The target is a bacterial TIR domain-containing protein with this sequence: MNRSVSLGDIDEDEAPQKIREIIRDEYLRDTSVLILLVGTETKNRKHVDWELYSSMRDSTINKKSGILVVNLPSTNTTYIRSTHGTNEKSEVHPTVTEWFSIDKRSTYEERFPYMPARIIDNFMKSGSYISVVNWNQIENNPETLRKLIDMTYNDREKATYDMSREMRMHNS

Its site consists of an exposed strand edge flanked by helices, which offer nonpolar surface bordered by charged side chains. The starting design is a 67-residue minibinder: MSFDEDEESVRRLLELLRRVVESDDPEPDAPLLAELEELAEVLRGIRVVFVKEDANGRTRARTVSGR

Here is the predicted structure of the unmutated complex.
């Protein structure tokens, strides 16, 4: 399992179940925004699906996170999705002159062929607030990234997620 | 509380993400990952999830987050 974050000071003398609960609570505590970088292999990884599912879960101890998606250049997509209202459209997408509503899953899958299925589920759900931008919109503009993080953070508490899809058990 | 720190931290995060996106380095980039982990402490509450190939061509999913 590939993890890259310090687990903090855990008392290893505690029972294994209690240790696992402490690690999970501390690992997820205070997470407010998840940024998913989507490449060609991202949707095939069970770790990615677990991170998405865990960030969408809302509990007394661990509040749900907002989710921001960035398509990496390898996906060769130009499609975007704006969810934070007129401010996002004007500040992040000033050159876009037309916005379309999409009501079919197949259209989302055609436009975002590398997007994880759990993210597509939430494109179909009203009120998920998952915006999608392309790497070229932020790669030379840290202010745009900051604005997107702020908007994602601000809308996280009202986000509602479709969590009905079974968690992924296999890579690919 | 400093707005300059927030802007610098986002600029640094973006610079490190650019190295992840643009690097074809076949070796795991331990200095990059350590630098991201240090930066994630400054940007508390942010989790970054990505997929990268290691030197052996194996696909690896990684997560960087603050504490």

The binder's first strand pairs with target Val33 to Leu37, its second strand passes target His47 and Glu51, and its first helix lies on target Trp135, Ile138, Pro142 and Leu145. All structures and effects on binding are a prediction model's estimates, presumably reasonable but never measured. Mutations are always in the binder, and each variant is built on and compared with the template, the best design so far.

E7Y/F50N/V51P changes Glu7, which grazes target Arg146, and two first-strand residues: Phe50, which rests on target Leu37, and Val51, which meets target Thr42 and Arg45. Predicted affinity falls sharply, and the binder can no longer be placed reliably. Proline may distort the strand and asparagine may deprive it of nonpolar packing, but their effects cannot be separated.

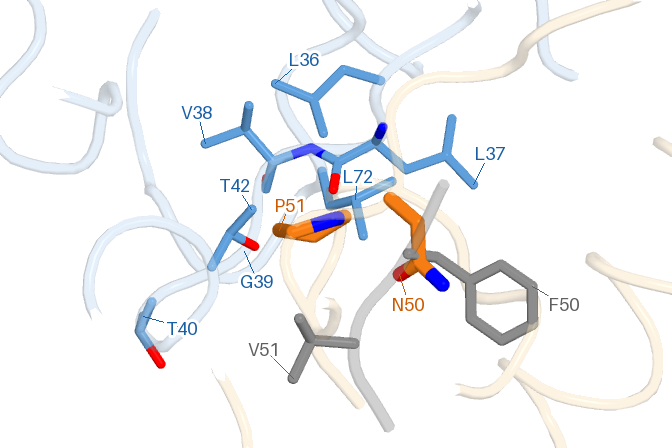
V51P and F50N laid onto the template's pose near target Leu37 and Thr42, with old side chains gray, new ones orange and target residues blue. In every panel, a dashed line is a polar contact in that particular model; the text counts only contacts that most of the models share.

In I46V/V49P/T63V, the original Ile46 touches target Ile35 and Ile149, Val49 pairs its backbone with target Ile35 and Leu37, and Thr63 hydrogen-bonds to target His47 and Glu51. The variant is predicted to be strongly deleterious. The pose shifts, Val46 makes only faint contact and Val63 has no steady partner. Pro49, lacking an amide hydrogen, loses the bond to target Ile35, which probably weakens the strand pairing.

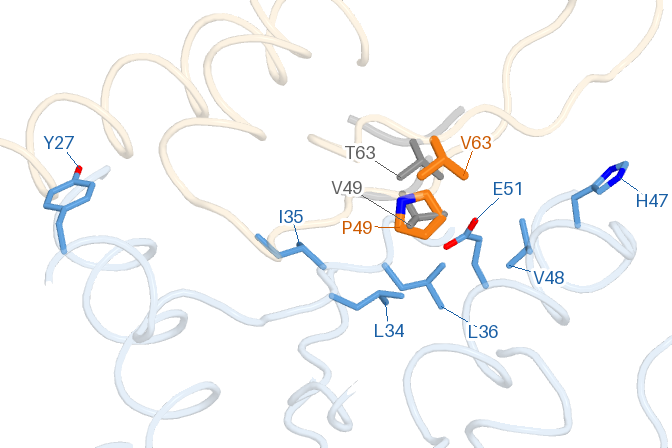
V49P and T63V beside target Ile35, His47 and Glu51.

V21W/V49Y/S65T enlarges Val21, which sits on target Leu72 and Trp135, Val49, which nestles among target Leu34, Leu36, Val48 and Glu51, and Ser65, which brushes target Tyr27. Predicted affinity is much lower. Tyr49 keeps the backbone pairing but trades target Leu34 for His47, Trp21 trades target Trp135 for Pro73, and Thr65 finds no partner. One or both rings may be too large for spaces that suit valine.

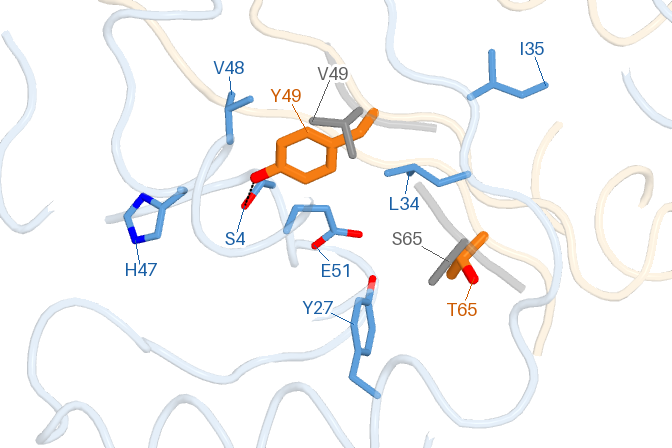
V49Y and S65T with target Tyr27, Leu34 and His47.

L17K/S65K/R67L replaces Leu17, a first-helix contact of target Trp135, along with the lightly engaged Ser65 and the free terminal Arg67. Predicted affinity falls. Lys65 reaches target Tyr27 and Arg29, and Leu67 finds target Val5, but the pose shifts, Lys17 leaves the tryptophan and binder Val10 loses its packing. A charge on the helix's nonpolar face plausibly costs more than the tail gains.

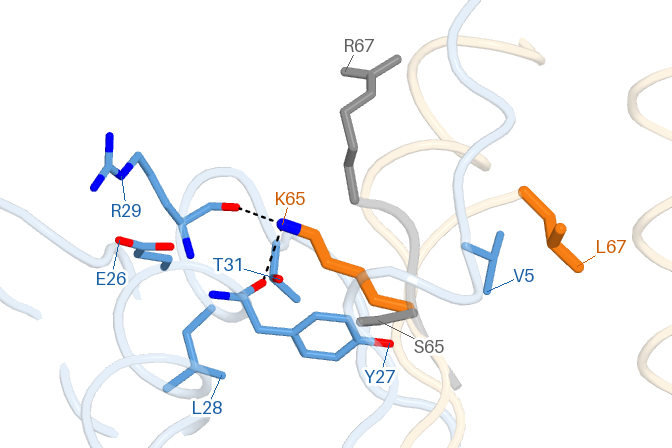
S65K and R67L near target Val5, Tyr27 and Arg29.

L14I/E37L/V49F alters Leu14, which spans target Trp135, Ile138, Glu139, Pro142 and Leu145, together with the noncontacting Glu37 in the second helix and Val49 in the paired strand. The combination is predicted to be highly damaging. Ile14 loses target Trp135 and Ile138. Phe49, like tyrosine, exchanges target Leu34 for His47, while binder Thr63 loses its bonds to target His47 and Glu51, suggesting that a ring here crowds the neighboring strand.

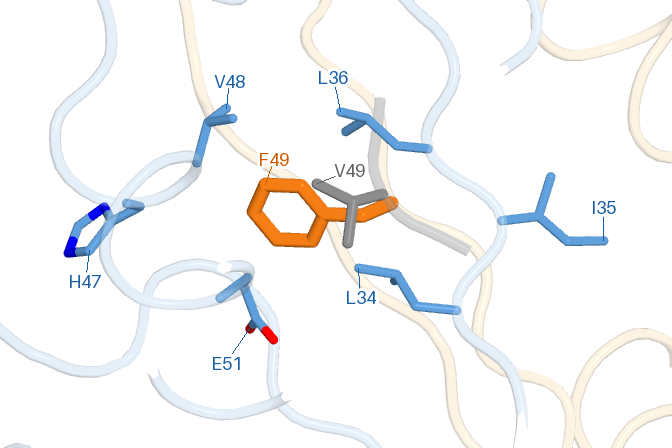
V49F among target Leu34, Leu36, His47 and Glu51.

E7V/R47K/R62Y changes Glu7 and Arg62, which only skim target Arg146 and His47 respectively, and first-strand Arg47, which contacts target Tyr27, Thr31 and Leu34 and forms a salt bridge with target Glu51. Predicted affinity rises, and this variant becomes the template. Lys47 bridges both Glu26 and Glu51 of the target, Val7 lies against target Arg146, and Tyr62 meets target Leu7. Better charge pairing and added packing may both contribute.

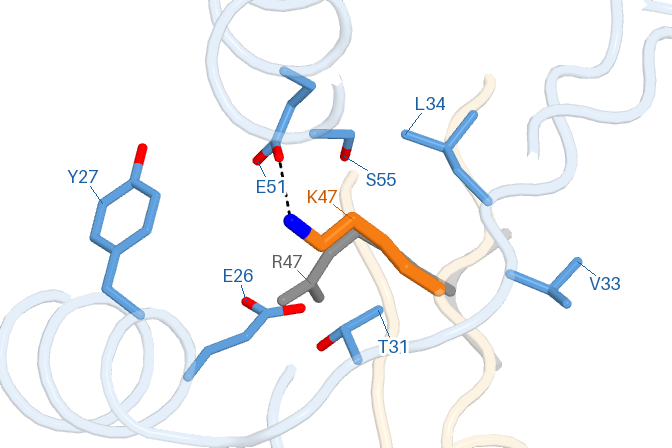
R47K with target Glu26, Thr31, Leu34 and Glu51.

E22D/F50Y/V64M makes conservative changes to Glu22, near the like-charged target Glu139, Phe50, on target Leu37, and Val64, loosely beside target Ser4 and Val5. Predicted affinity is far lower. Asp22 avoids the like charge, Tyr50 keeps its partner and Met64 remains marginal. Binder Val10 and Lys47 lose some packing, but the contacts do not explain so large a drop.

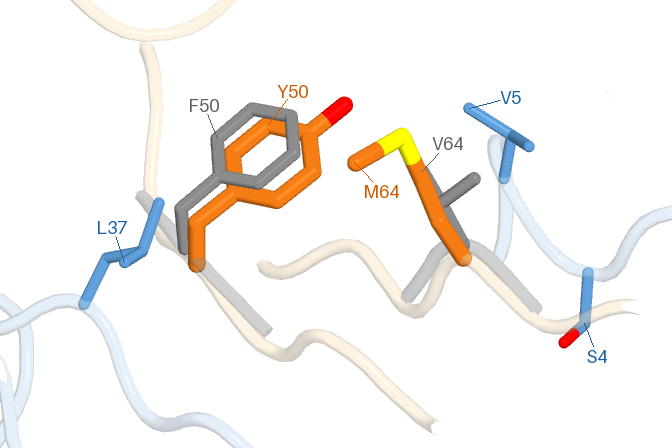
F50Y and V64M with target Ser4, Val5 and Leu37.

L14M/A61Q/Y62L exchanges Leu14 on the nonpolar patch and two second-strand residues, Ala61 on target His47 and Tyr62 on target Leu7. The variant is predicted to be neutral and is not carried forward. In a shifted pose, Met14 keeps most of leucine's partners, Gln61 adds target Val48 and Leu62 disengages. Gains and losses may roughly cancel.

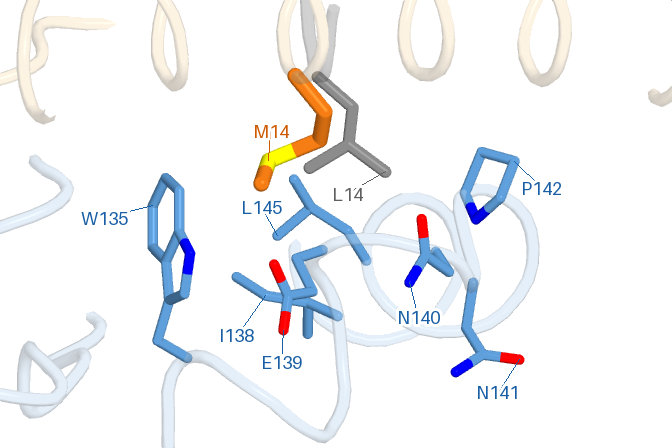
L14M beside target Trp135, Ile138 and Leu145.

F3V/L17F/Y62N involves Phe3, at the fringe of target Arg146 and Asp150, Leu17, on target Trp135, and Tyr62, on target Leu7. Predicted affinity falls steeply. Phe17 gains partners, including target Ile35, Leu37 and Leu145, yet the pose shifts, Val3 loses contact and Asn62 touches only lightly. The larger ring may gain its packing by displacing the rest of the binder.

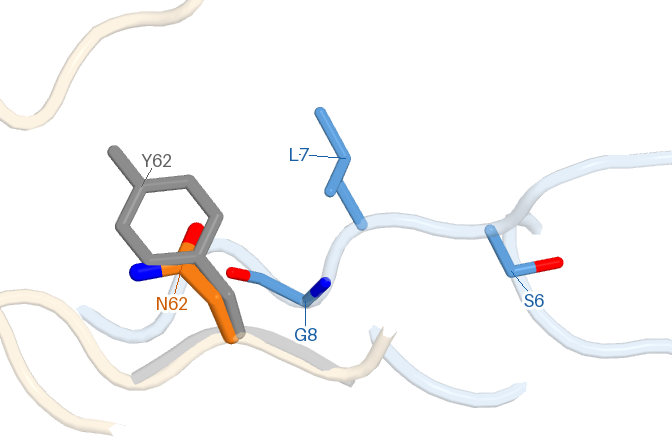
Y62N alongside target Ser6, Leu7 and Gly8.

L14F/L36N/F50M replaces Leu14 on the patch around target Trp135, second-helix Leu36, which has no steady target contact, and Phe50 on target Leu37. It is predicted to be severely deleterious, with no dependable pose to inspect. One possibility is that binder Leu36 and Phe50 support the binder's own fold.

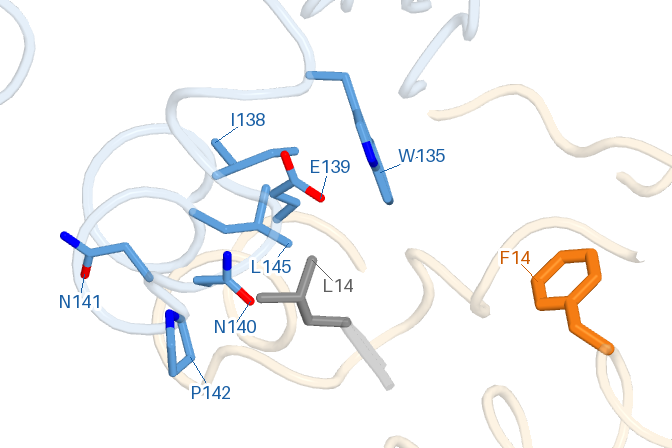
L14F laid onto the template's pose near target Trp135, Pro142 and Leu145.

L14M/K47S/T63V changes Leu14 on the same patch, Lys47, which pairs with target Glu26 and Glu51, and Thr63, which hydrogen-bonds to target His47 and Glu51. The variant is predicted to be damaging. Ser47 keeps the backbone pairing and bonds to target Thr31 but forms no salt bridges, and Val63 merely leans on target Glu51. Since Met14 also appears in a neutral variant, the lost polar contacts around this glutamate are the likelier cause.

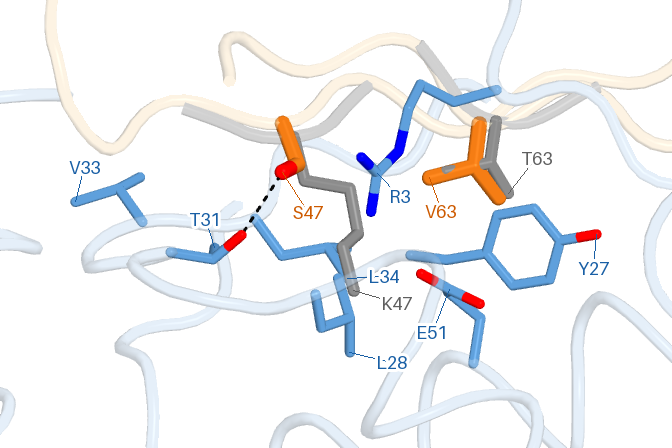
K47S and T63V with target Thr31, Leu34 and Glu51.

L14F/V21A/R67E alters Leu14, central on the nonpolar patch, Val21, on target Leu72 and Trp135, and Arg67, which grazes target Asn2 and Arg29. Predicted affinity is lower. Phe14 loses target Ile138, Ala21 exchanges target Leu72 for Pro73, and Glu67 touches the target's N terminus. Binder Val7 and Val10 lose packing while Leu13 and Leu17 gain it, so the helix seems to settle less favorably.

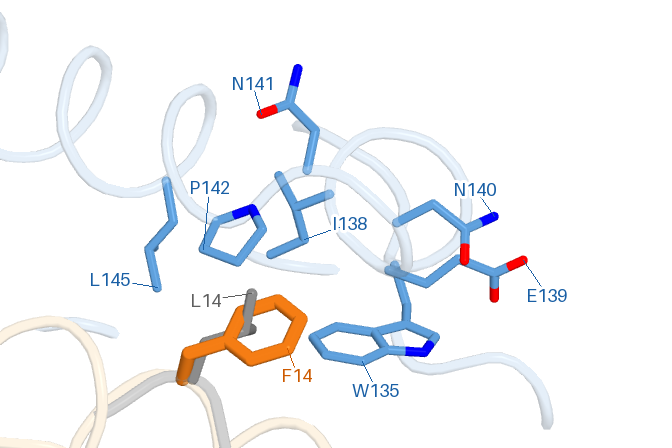
L14F among target Trp135, Ile138, Pro142 and Leu145.

In L14K/R60V/V64L, the mutated residues are Leu14, lying between target Trp135 and Leu145, and two on the second strand, the unengaged Arg60 and Val64, which skims target Ser4 and Val5. Predicted affinity falls a long way. Lys14 hydrogen-bonds to the backbone of target Glu139 but leaves target Trp135, Val60 meets target Asp9, and Leu64 stays peripheral. The pose shifts, and binder Lys47 loses its bridge to target Glu26. As at position 17, the cost of partly burying a charge may be to blame.

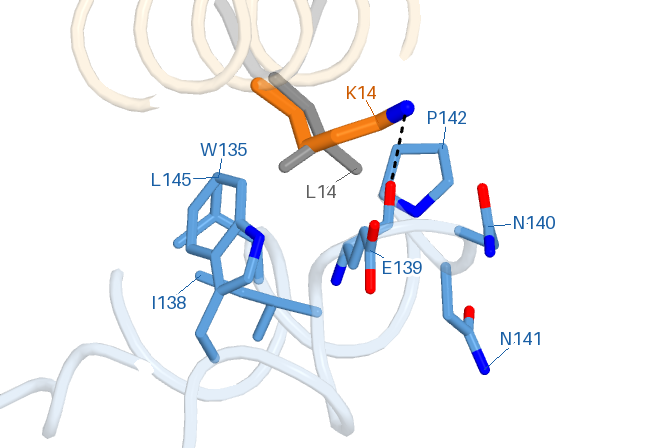
L14K near target Trp135, Glu139 and Pro142.

L13I/L14S/S65F replaces Leu13, which brushes target Leu145, its more broadly engaged neighbor Leu14, and Ser65, whose backbone pairs with target Ser4. The combination is predicted to be tolerated, and the template is unchanged. Ile13 remains marginal and Ser14 retains only target Pro142, whereas Phe65 keeps the backbone bond and settles against target Arg3 and Ser4. The new packing may offset the helix's losses, or a small neutral residue at position 14 may simply be easier to accommodate than a ring or a charge.

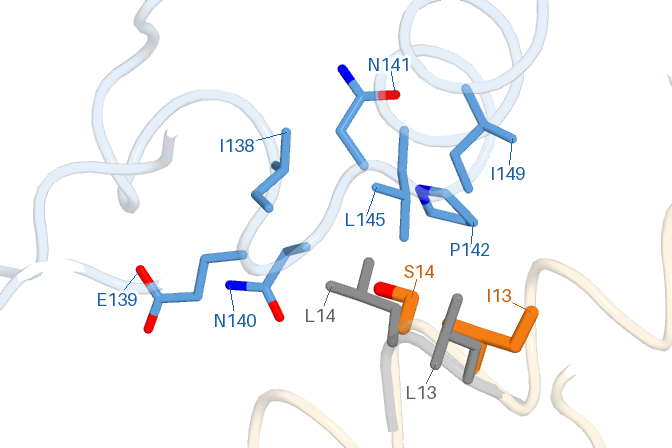
L14S and L13I beside target Ile138, Pro142 and Leu145.

M1K/K47Q/V64L changes the free N-terminal Met1, Lys47 between target Glu26 and Glu51, and Val64 at the edge of target Ser4 and Val5. This variant is predicted to be deleterious. Lys1 has no steady partner and Leu64 makes little contact. Gln47 still hydrogen-bonds to target Glu51 but cannot form either salt bridge. Together with the serine variant, this suggests that the positive charge at position 47 matters.

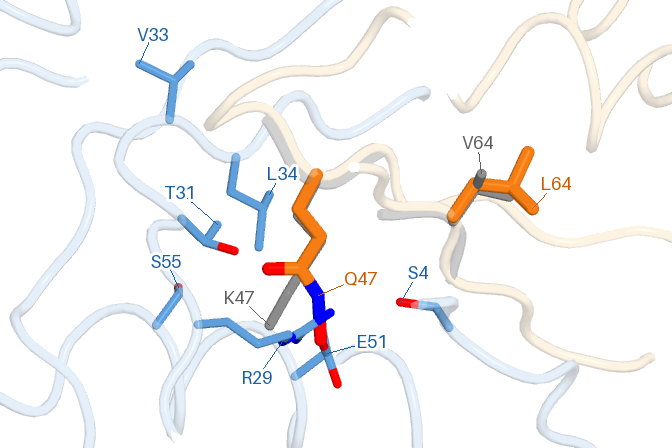
K47Q and V64L with target Ser4, Leu34 and Glu51.

E8A/G45N/A61V alters first-helix Glu8, which has no steady target contact, loop residue Gly45, whose backbone bonds to target Ser32, and Ala61, on target His47. Predicted affinity is higher, and the variant becomes the template. Ala8 stays clear of the target, Asn45 adds a hydrogen bond to the backbone of target Asp30, and Val61 covers target Arg45, His47 and Val48. A few contacts lapse, including the bond from binder Thr63 to target His47, but the extra loop bond and the fuller packing of a strand-favoring valine may outweigh them.

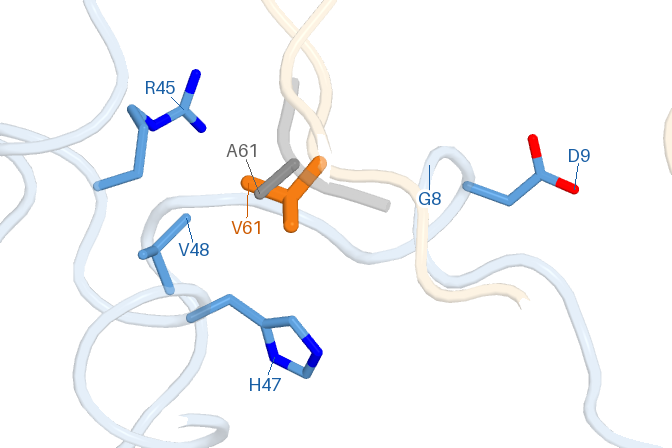
A61V against target Arg45, His47 and Val48.

The best design thus combines E7V/R47K/R62Y with E8A/G45N/A61V. Its interface is modelled with confidence, and its predicted affinity is far higher than that of the starting design. Its sequence is: MSFDEDVASVRRLLELLRRVVESDDPEPDAPLLAELEELAEVLRNIKVVFVKEDANGRTRVYTVSGR

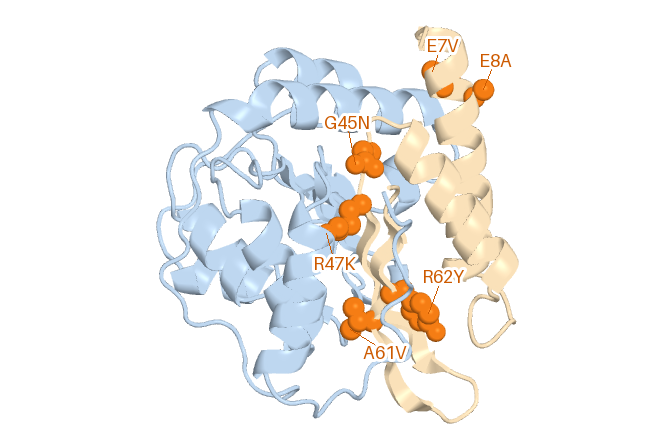
The final complex, with the target pale blue, the binder pale orange and side chains that differ from the start as orange spheres.

The predictions favor a binder that extends the target's sheet along Val33 to Leu37 and lays a helix on the adjoining nonpolar patch, although no mutation is examined alone and each preference is an inference. Along the paired segment they favor Ile46, Val49, Phe50 and Val51, with a positive charge at position 47, best represented by lysine, to meet target Glu51. Asn45 supplies hydrogen bonds from the preceding loop. On the second strand, a compact nonpolar Val61 suits the surface around target His47, and Thr63 offers a hydroxyl to target Glu51. On the helix, the predictions favor aliphatic side chains at positions 7, 10, 14, 17 and 21, with Arg18 opposite target Glu139, though position 14 can also accept methionine or serine in some combinations. They disfavor proline in the paired strand, aromatic rings at position 49, replacement of Phe50, loss of the charge at position 47 or the hydroxyl at 63, and lysines or large rings at positions 14 and 17.